Biochemist: The target is an antitoxin epsilon/PezA domain-containing protein from Selenomonadaceae.

Target sequence: MRTKGGDTMTLEYNVTIHLEVLREGFAELLSDIRRFKDFVGVAAMDQRHPLAIFEKQVIGLYHGILGSGYNTMADVQELKGQLIFARAYIREMETEYAGELQRTGA

Starting nanobody, numbered sequentially: EVQLQASGGGLVQPGGSLRLSCAASGILFMMSTMSWYRQAPGKQREVVATIDVQDDTNYQDSVEGRFTISRDMAKNTVYLQMNSLKPEDTAVYFCNAERGGFKRRDYWGQGTQVTVSS

Here is the predicted structure of the unmutated complex.
């Protein structure tokens, strides 16, 4: 940091903006997981179901963002990667579930 | 593309220690059960240690108390701390990721050689 000025505040502000966007992305993902769990019919007490485990893990990341557990651009890049892969994971689960219904004759 | 990169092997004397690392990319690490396997010359590959998505661990009887599996979610890396090494621990060690879901999917890394010799 060279001065008291905008470079330091701009970097911190940029991290904050990225984390807010990621928080919203994970919140949307969490909503998608819950809708898919309801569609599949996952029992509320079935904590070993893959979708229930996935929900729990995403809740952990979401709370980490709210609790300031992430505060660097490196953290932002890691969270971006995890969000990309998590979105891909839920689409893979939807495809696999559709294939499972076909095999069972539903 | 899924990639698992194992490292940290080497030559060590009996009683020594090594720490293996396996860096994962291209998978959802939080939904993967991570395992270390080993294969000695002329033998079948066998599971050594496993850590699941809830951080529950399991060990082969012959290594329990000497080996510790752990992971760092921020680095997408799983570790195997190997203490009190014996000649019979000599093998190529492989990391494996089993992705959870409606279909099981397995991914394997290339091995890293561990040699325990006086």
């Amino acid at each position: 940091m060279r001065t008291k000025g905008g470079d330091t505040m701009t970097l911190e502000y940029n991290v904050t903006i990225h984390l807010e966007v990621l928080r919203e992305g994970f919140a949307e993902l969490l909503s998608d997981i819950r809708r898919f769990k309801d569609f599949v019919g996952v029992a509320a007490m079935d904590q070993r179901h893959p979708l229930a485990i996935f929900e729990k893990q995403v809740i952990g990341l979401y709370h980490g963002i709210l609790g300031s557990g992430y505060n660097t651009m490196a953290d932002v890049q890691e969270l971006k990667g995890q969000l990309i892969f998590a979105r891909a994971y839920i689409r893979e689960m939807e495809t696999e579930y559709a294939g499972e219904l076909q095999r069972t004759g539903a | 593309e899924v990639q698992l990169q194992a490292s940290g092997g080497g030559l060590v004397q009996p009683g020594g220690s090594l720490r293996l690392s396996c860096a994962a990319s291209g998978i959802l690490f939080m939904m993967s059960t991570m395992s270390w396997y080993r294969q000695a010359p002329g033998k079948q590959r066998e599971v050594v240690a496993t850590i699941d998505v809830q951080d529950d661990t399991n060990y082969q009887d012959s290594v329990e108390g000497r080996f510790t599996i752990s992971r760092d979610m921020a680095k997408n890396t799983v570790y195997l701390q190997m203490n009190s090494l014996k000649p019979e621990d000599t093998a190529v060690y492989f990391c494996n990721a089993e992705r959870g879901g409606f279909k099981r999917r397995d991914y394997w890394g290339q091995g890293t050689q561990v040699t325990v010799s006086s």

Structural biologist: Every structure and outcome here is computed, and none is confirmed by experiment.

Biochemist: The first step combines Q54A in CDR2 with F102V and K103H in CDR3. Gln54 grazes target Gln47, Phe102 nestles among target Phe36, Val40, His49, Met93, Glu96 and Tyr97, and Lys103 contacts Glu96. How does affinity compare with the start, our reference?

Structural biologist: It is predicted to fall short. The pose shifts, Val102 keeps only Glu96, and Ala54 and His103 merely brush the target. Losing the buried ring may matter, but no mutation is isolated.

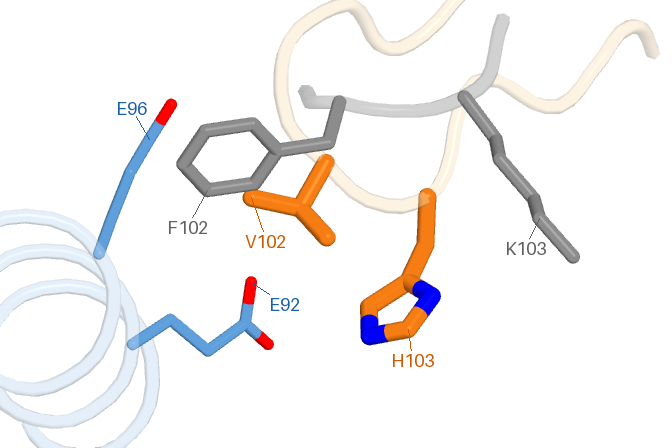
F102V and K103H near target Glu92 and Glu96, with the old binder overlaid on the new pose, old side chains gray, new ones orange and target residues blue. In every panel, a dashed line is a polar contact in that particular model; a bond that most other predictions lack is treated as absent in the text.

Biochemist: In CDR3, Gly100 makes a backbone hydrogen bond to target Tyr89. Does G100V strengthen, weaken or preserve binding?

Structural biologist: Strengthens, by this estimate, so it becomes the reference. Valine keeps that bond and packs against target Pro50, probably covering nonpolar surface that glycine leaves bare.

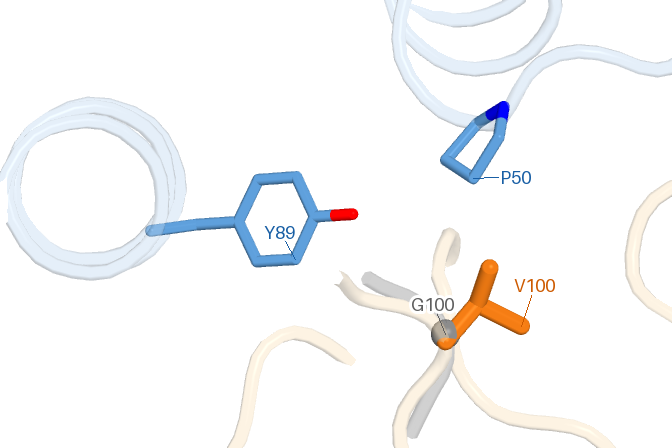
G100V with target Pro50 and Tyr89.

Biochemist: Leu28 in CDR1 rests on target Phe54, Phe85, Ala86 and Tyr89. Is binding impaired by L28V?

Structural biologist: Yes, in the prediction. Valine retains only Phe85 and Tyr89, and seems too short to span this hydrophobic patch.

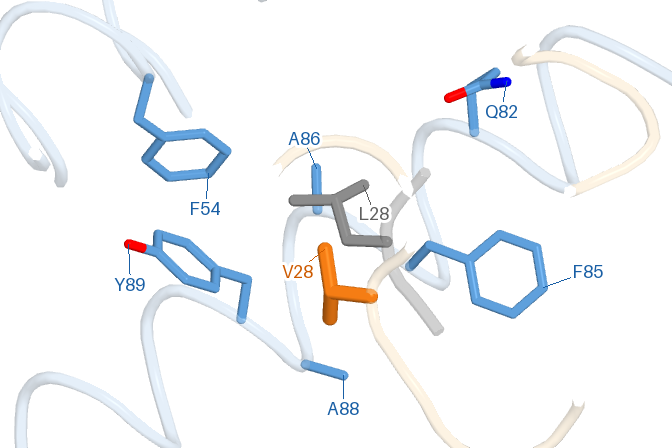
L28V with target Phe54, Phe85, Ala86 and Tyr89.

Biochemist: Arg99 in CDR3 lies against target Tyr89 and forms salt bridges with Glu92 and Glu96. How does R99H compare?

Structural biologist: Its computed affinity is lower. Histidine makes no lasting contact, presumably lacking the length and charge to engage those glutamates.

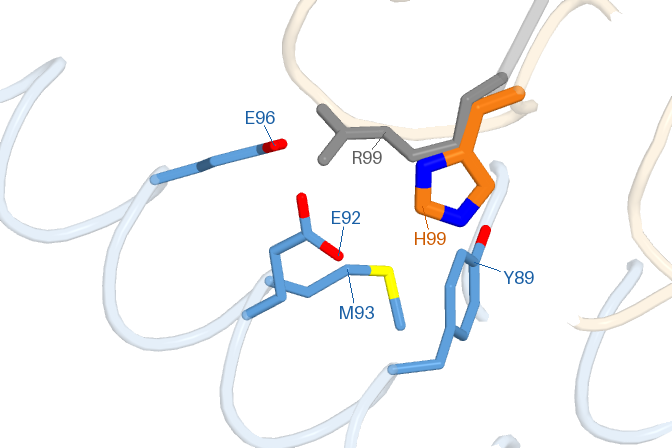
R99H with target Tyr89, Glu92 and Glu96.

Biochemist: Val100 touches target Pro50 and Tyr89, and Arg105 in CDR3 pairs with target Glu96. What is your estimate for V100I with R105K?

Structural biologist: Predicted binding is about the same, so the reference stays. Ile100 keeps the Tyr89 bond but loses Pro50, and Lys105 only skims the glutamates. Binder Met30 and Phe102 regain contacts, which may compensate.

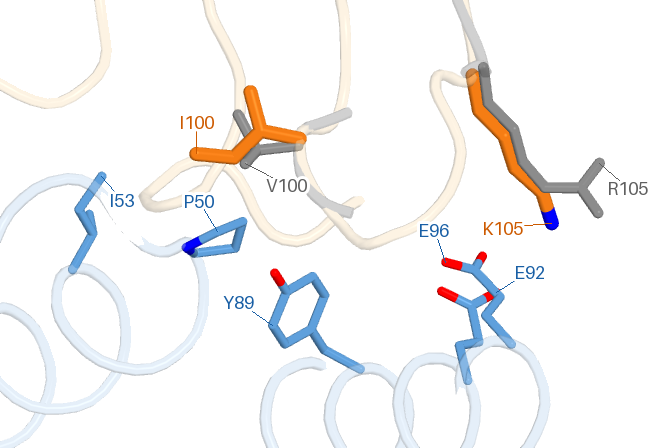
V100I and R105K with target Pro50, Tyr89, Glu92 and Glu96.

Biochemist: In CDR1, Gly26 grazes target Phe85, and Met31 packs against Pro50, Ile53, Phe54 and Tyr89. Lys103 contacts target Glu96. Do G26I, M31H and K103N impair binding?

Structural biologist: Yes, severely, by the prediction. No reliable pose emerges, so contacts cannot explain it. Polar histidine may suit Met31's greasy surroundings poorly, but any of the three could be responsible.

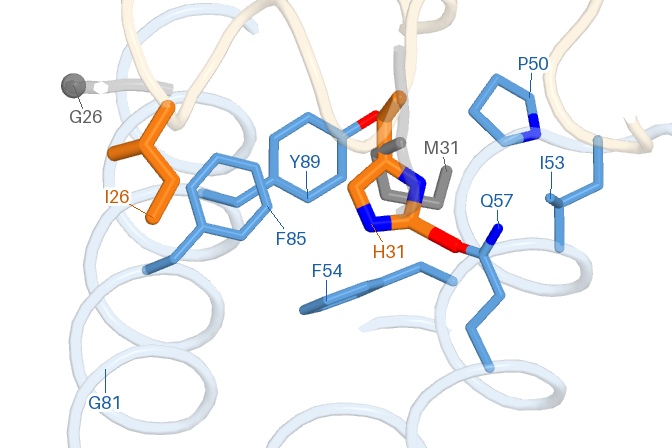
M31H and G26I with target Pro50, Ile53, Phe54, Phe85 and Tyr89.

Biochemist: Arg99 bridges the two target glutamates, while neighboring Gly101 lightly touches target Tyr89, Met93 and Glu96. How does R99Y with G101S compare?

Structural biologist: It is expected to trail the reference. Tyr99 packs against Tyr89 and hydrogen bonds to Glu92, while Ser101 adds little. A neutral hydrogen bond probably cannot replace the salt bridges.

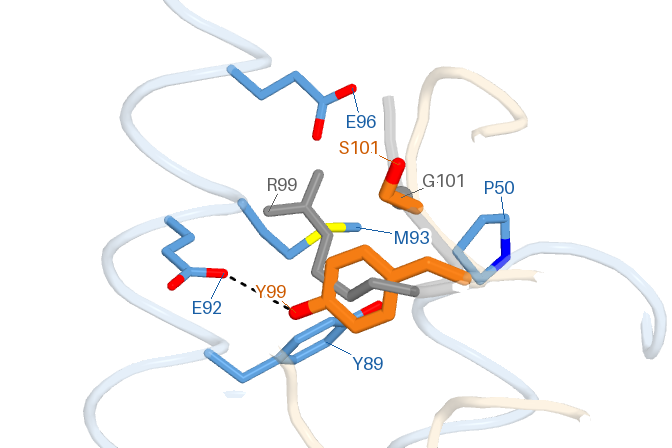
R99Y and G101S with target Tyr89, Glu92, Met93 and Glu96.

Biochemist: Leu28 sits on the target's aromatic patch, and Arg99 and Lys103 both contact target Glu96. What do L28E, R99Y and K103E do together?

Structural biologist: They weaken predicted binding greatly, leaving no trustworthy pose. Plausibly, one new carboxylate is costly to bury and the other repels Glu96, though their effects cannot be separated.

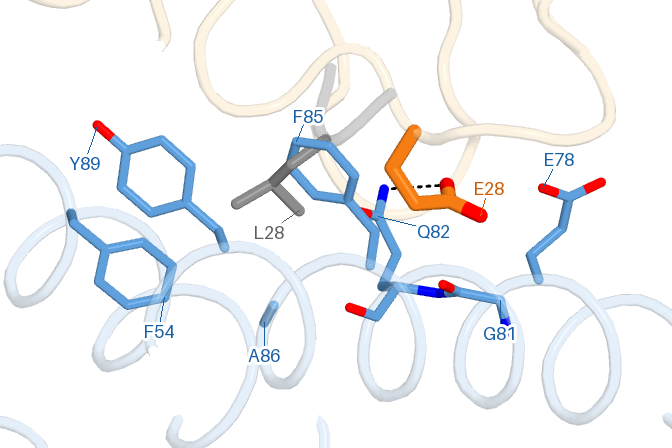
L28E with target Phe54, Phe85, Ala86 and Tyr89.

Biochemist: Again Leu28 covers that patch, and Arg105 pairs with target Glu96. Is binding impaired by L28W with R105K?

Structural biologist: Not at all; predicted binding is enhanced, and both mutations carry forward. Trp28 keeps leucine's partners and adds a hydrogen bond to target Gln82, while Lys105 pairs with Glu92. The broad indole with its NH donor is the likelier contributor, although it is never tested alone.

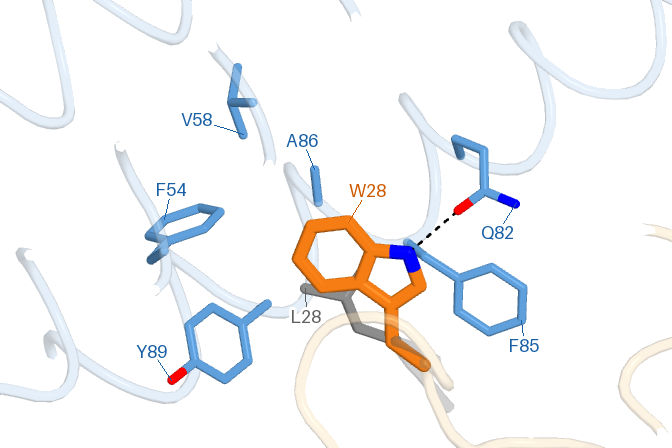
L28W with target Phe54, Gln82, Phe85, Ala86 and Tyr89.

Biochemist: Arg99 still bridges target Glu92 and Glu96, and Val100 rests on Pro50. How does R99D with V100I compare?

Structural biologist: It falls short in the model. Asp99 turns to target Tyr89, Ile100 moves to Ile53, and binder residues 102 and 103 lose their backbone bonds to Glu96. An acid facing acids likely unsettles the loop.

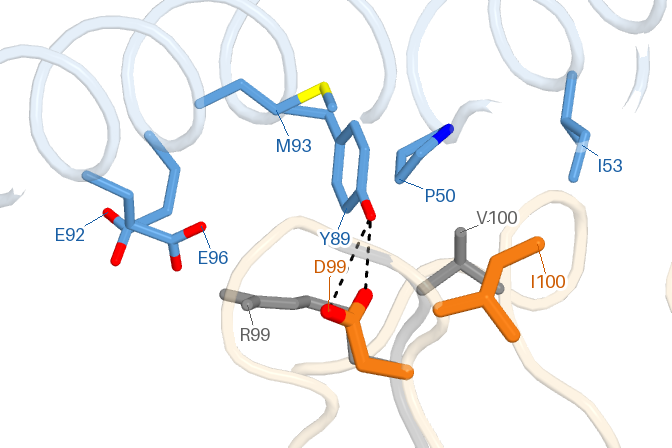
R99D and V100I with target Pro50, Ile53, Tyr89, Glu92 and Glu96.

Biochemist: In CDR2, Gln54 now brushes target Lys56, and Asp55 has no stable partner. Lys103 packs against and hydrogen bonds to target Glu96. What is your estimate for Q54E, D55G and K103R?

Structural biologist: Binding strengthens, by this estimate, and all three join the reference. Glu54 forms a salt bridge with Lys56, a plausible source of the gain, while Gly55 makes no steady contact. Binder Arg103 keeps the backbone bond but approaches the target's own Arg103, so it may not help.

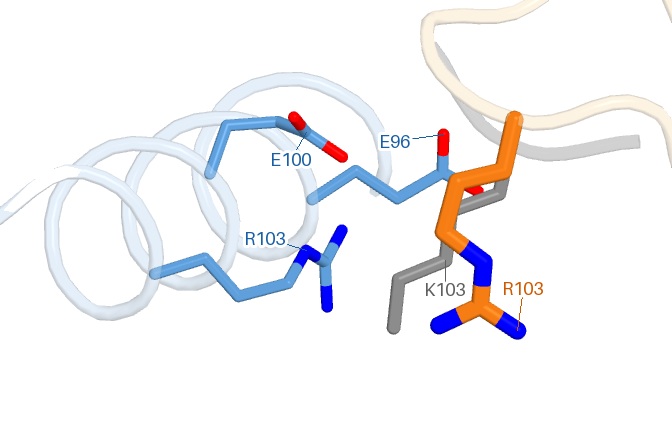
K103R with target Glu96, Glu100 and Arg103.

Biochemist: Arg99 and Lys105 both pair with target Glu96, and Phe102 fills its pocket, now including target Leu51. Do R99Y, F102I and K105Q impair binding?

Structural biologist: Yes, heavily, as modelled. Ile102 reaches only Met93, Glu96 and Tyr97, Tyr99 contacts Tyr89 and Glu92 without salt bridges, and Gln105 disengages. Poorer filling and lost charge pairing probably add up.

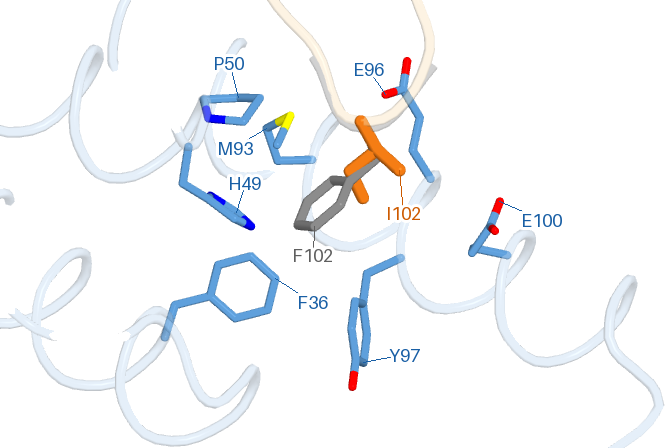
F102I with target Phe36, His49, Met93, Glu96 and Tyr97.

Biochemist: Met30 in CDR1 lies against target Gln57 and Leu61. Both it and Val53 in CDR2 make backbone hydrogen bonds to Gln57. How does M30V with V53T compare?

Structural biologist: Predicted affinity drops. Thr53 keeps its bond, but Val30 loses both its bond and Leu61, suggesting that methionine's reach is useful.

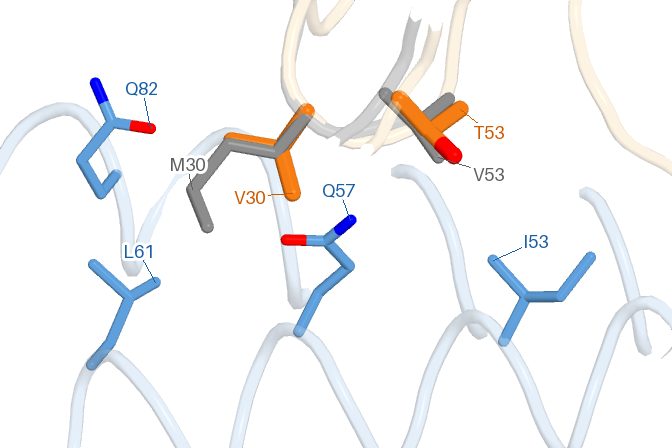
M30V and V53T with target Gln57 and Leu61.

Biochemist: Trp28 covers the aromatic patch and bonds to target Gln82, Met30 holds target Gln57 and Leu61, and Gly101 skims the surface. What happens with W28L, M30F and G101V?

Structural biologist: Binding weakens sharply, by this estimate. Leu28 loses Gln82 and Phe54, Phe30 gains Phe54 but loses the Gln57 bond, and Val101 meets Tyr89. Binder Arg99 also loses its Glu96 bridge, so added bulk may be displacing the loops.

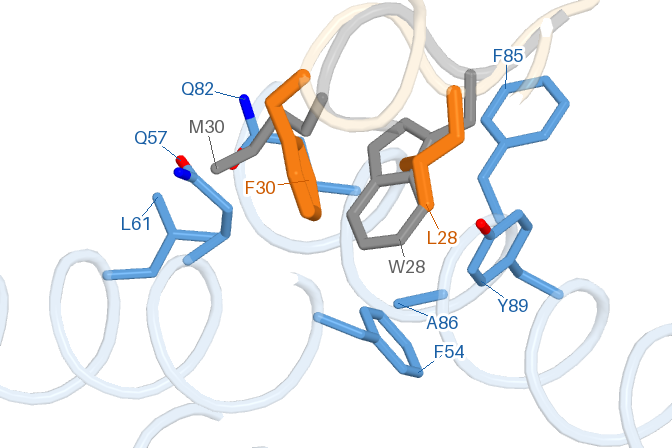
W28L and M30F with target Phe54, Gln57, Leu61, Gln82 and Tyr89.

Biochemist: Gly101 makes only glancing contacts, Phe102 occupies the pocket, and binder Arg103 bonds through its backbone to target Glu96. Is binding impaired by G101S, F102K and R103P?

Structural biologist: Yes, drastically in the prediction, with no dependable pose. Lysine would put a charge in a largely hydrophobic pocket and proline has no backbone NH to donate, but these are only possible causes.

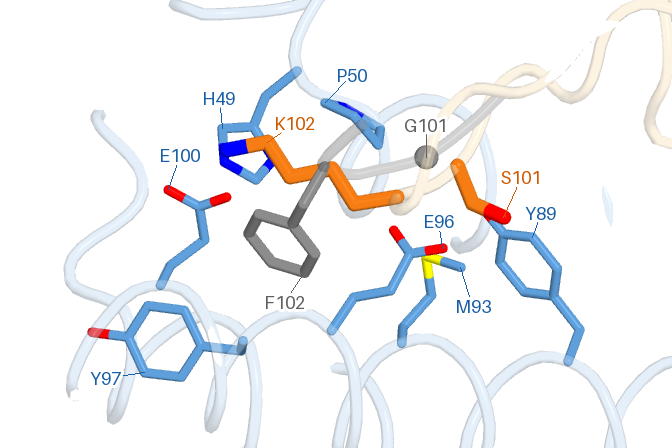
F102K and G101S overlaid on the earlier design's pose, with target His49, Met93, Glu96 and Tyr97.

Biochemist: Trp28 bonds to target Gln82, and binder Arg103 bonds to Glu96 near the target's arginine. How does W28L with R103I compare?

Structural biologist: It is predicted to bind less well. Ile103 keeps the backbone bond and removes the like-charge pairing, yet Leu28 loses Gln82 and binder Met30 loses its Gln57 bond. That fits a preference for tryptophan, without isolating it.

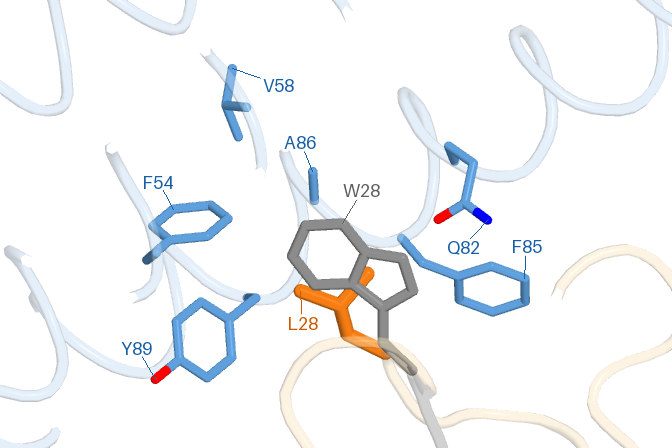
W28L with target Phe54, Gln82, Phe85, Ala86 and Tyr89.

Biochemist: Which design is best overall?

Structural biologist: The one carrying L28W, Q54E, D55G, G100V, K103R and R105K. Its predicted binding is far better than the start's, with a confidently modelled interface.

Final sequence: EVQLQASGGGLVQPGGSLRLSCAASGIWFMMSTMSWYRQAPGKQREVVATIDVEGDTNYQDSVEGRFTISRDMAKNTVYLQMNSLKPEDTAVYFCNAERVGFRRKDYWGQGTQVTVSS

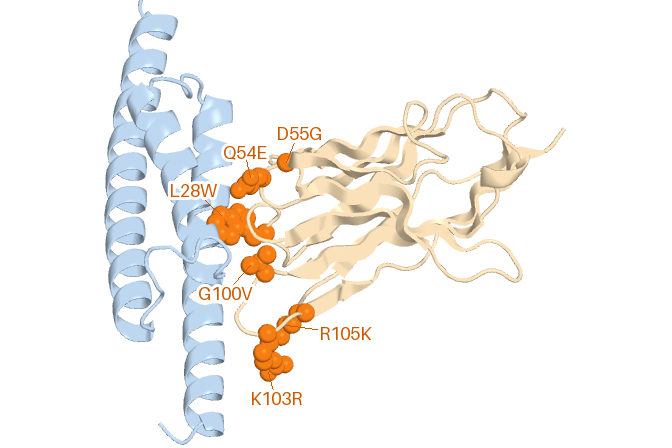
The whole final complex, with the target pale blue, the binder pale orange and side chains that differ from the start as orange spheres.

Biochemist: What does this target want from a binder?

Structural biologist: The predictions favor two hydrophobic anchors: tryptophan at binder position 28, against target Phe54, Phe85 and Tyr89 and bonded to Gln82, and phenylalanine at 102, in the pocket around Phe36, Met93 and Tyr97. Supporting them are methionines at 30 and 31, valine at 100 against Pro50, and backbone bonds to target Gln57, Tyr89 and Glu96.

They also favor complementary charges: arginine at 99 and probably a basic residue at 105 facing target Glu92 and Glu96, and perhaps glutamate at 54 facing Lys56. They disfavor smaller or charged anchors, replacing Arg99, and acids near the target's glutamates, though much of this evidence comes from combined mutations.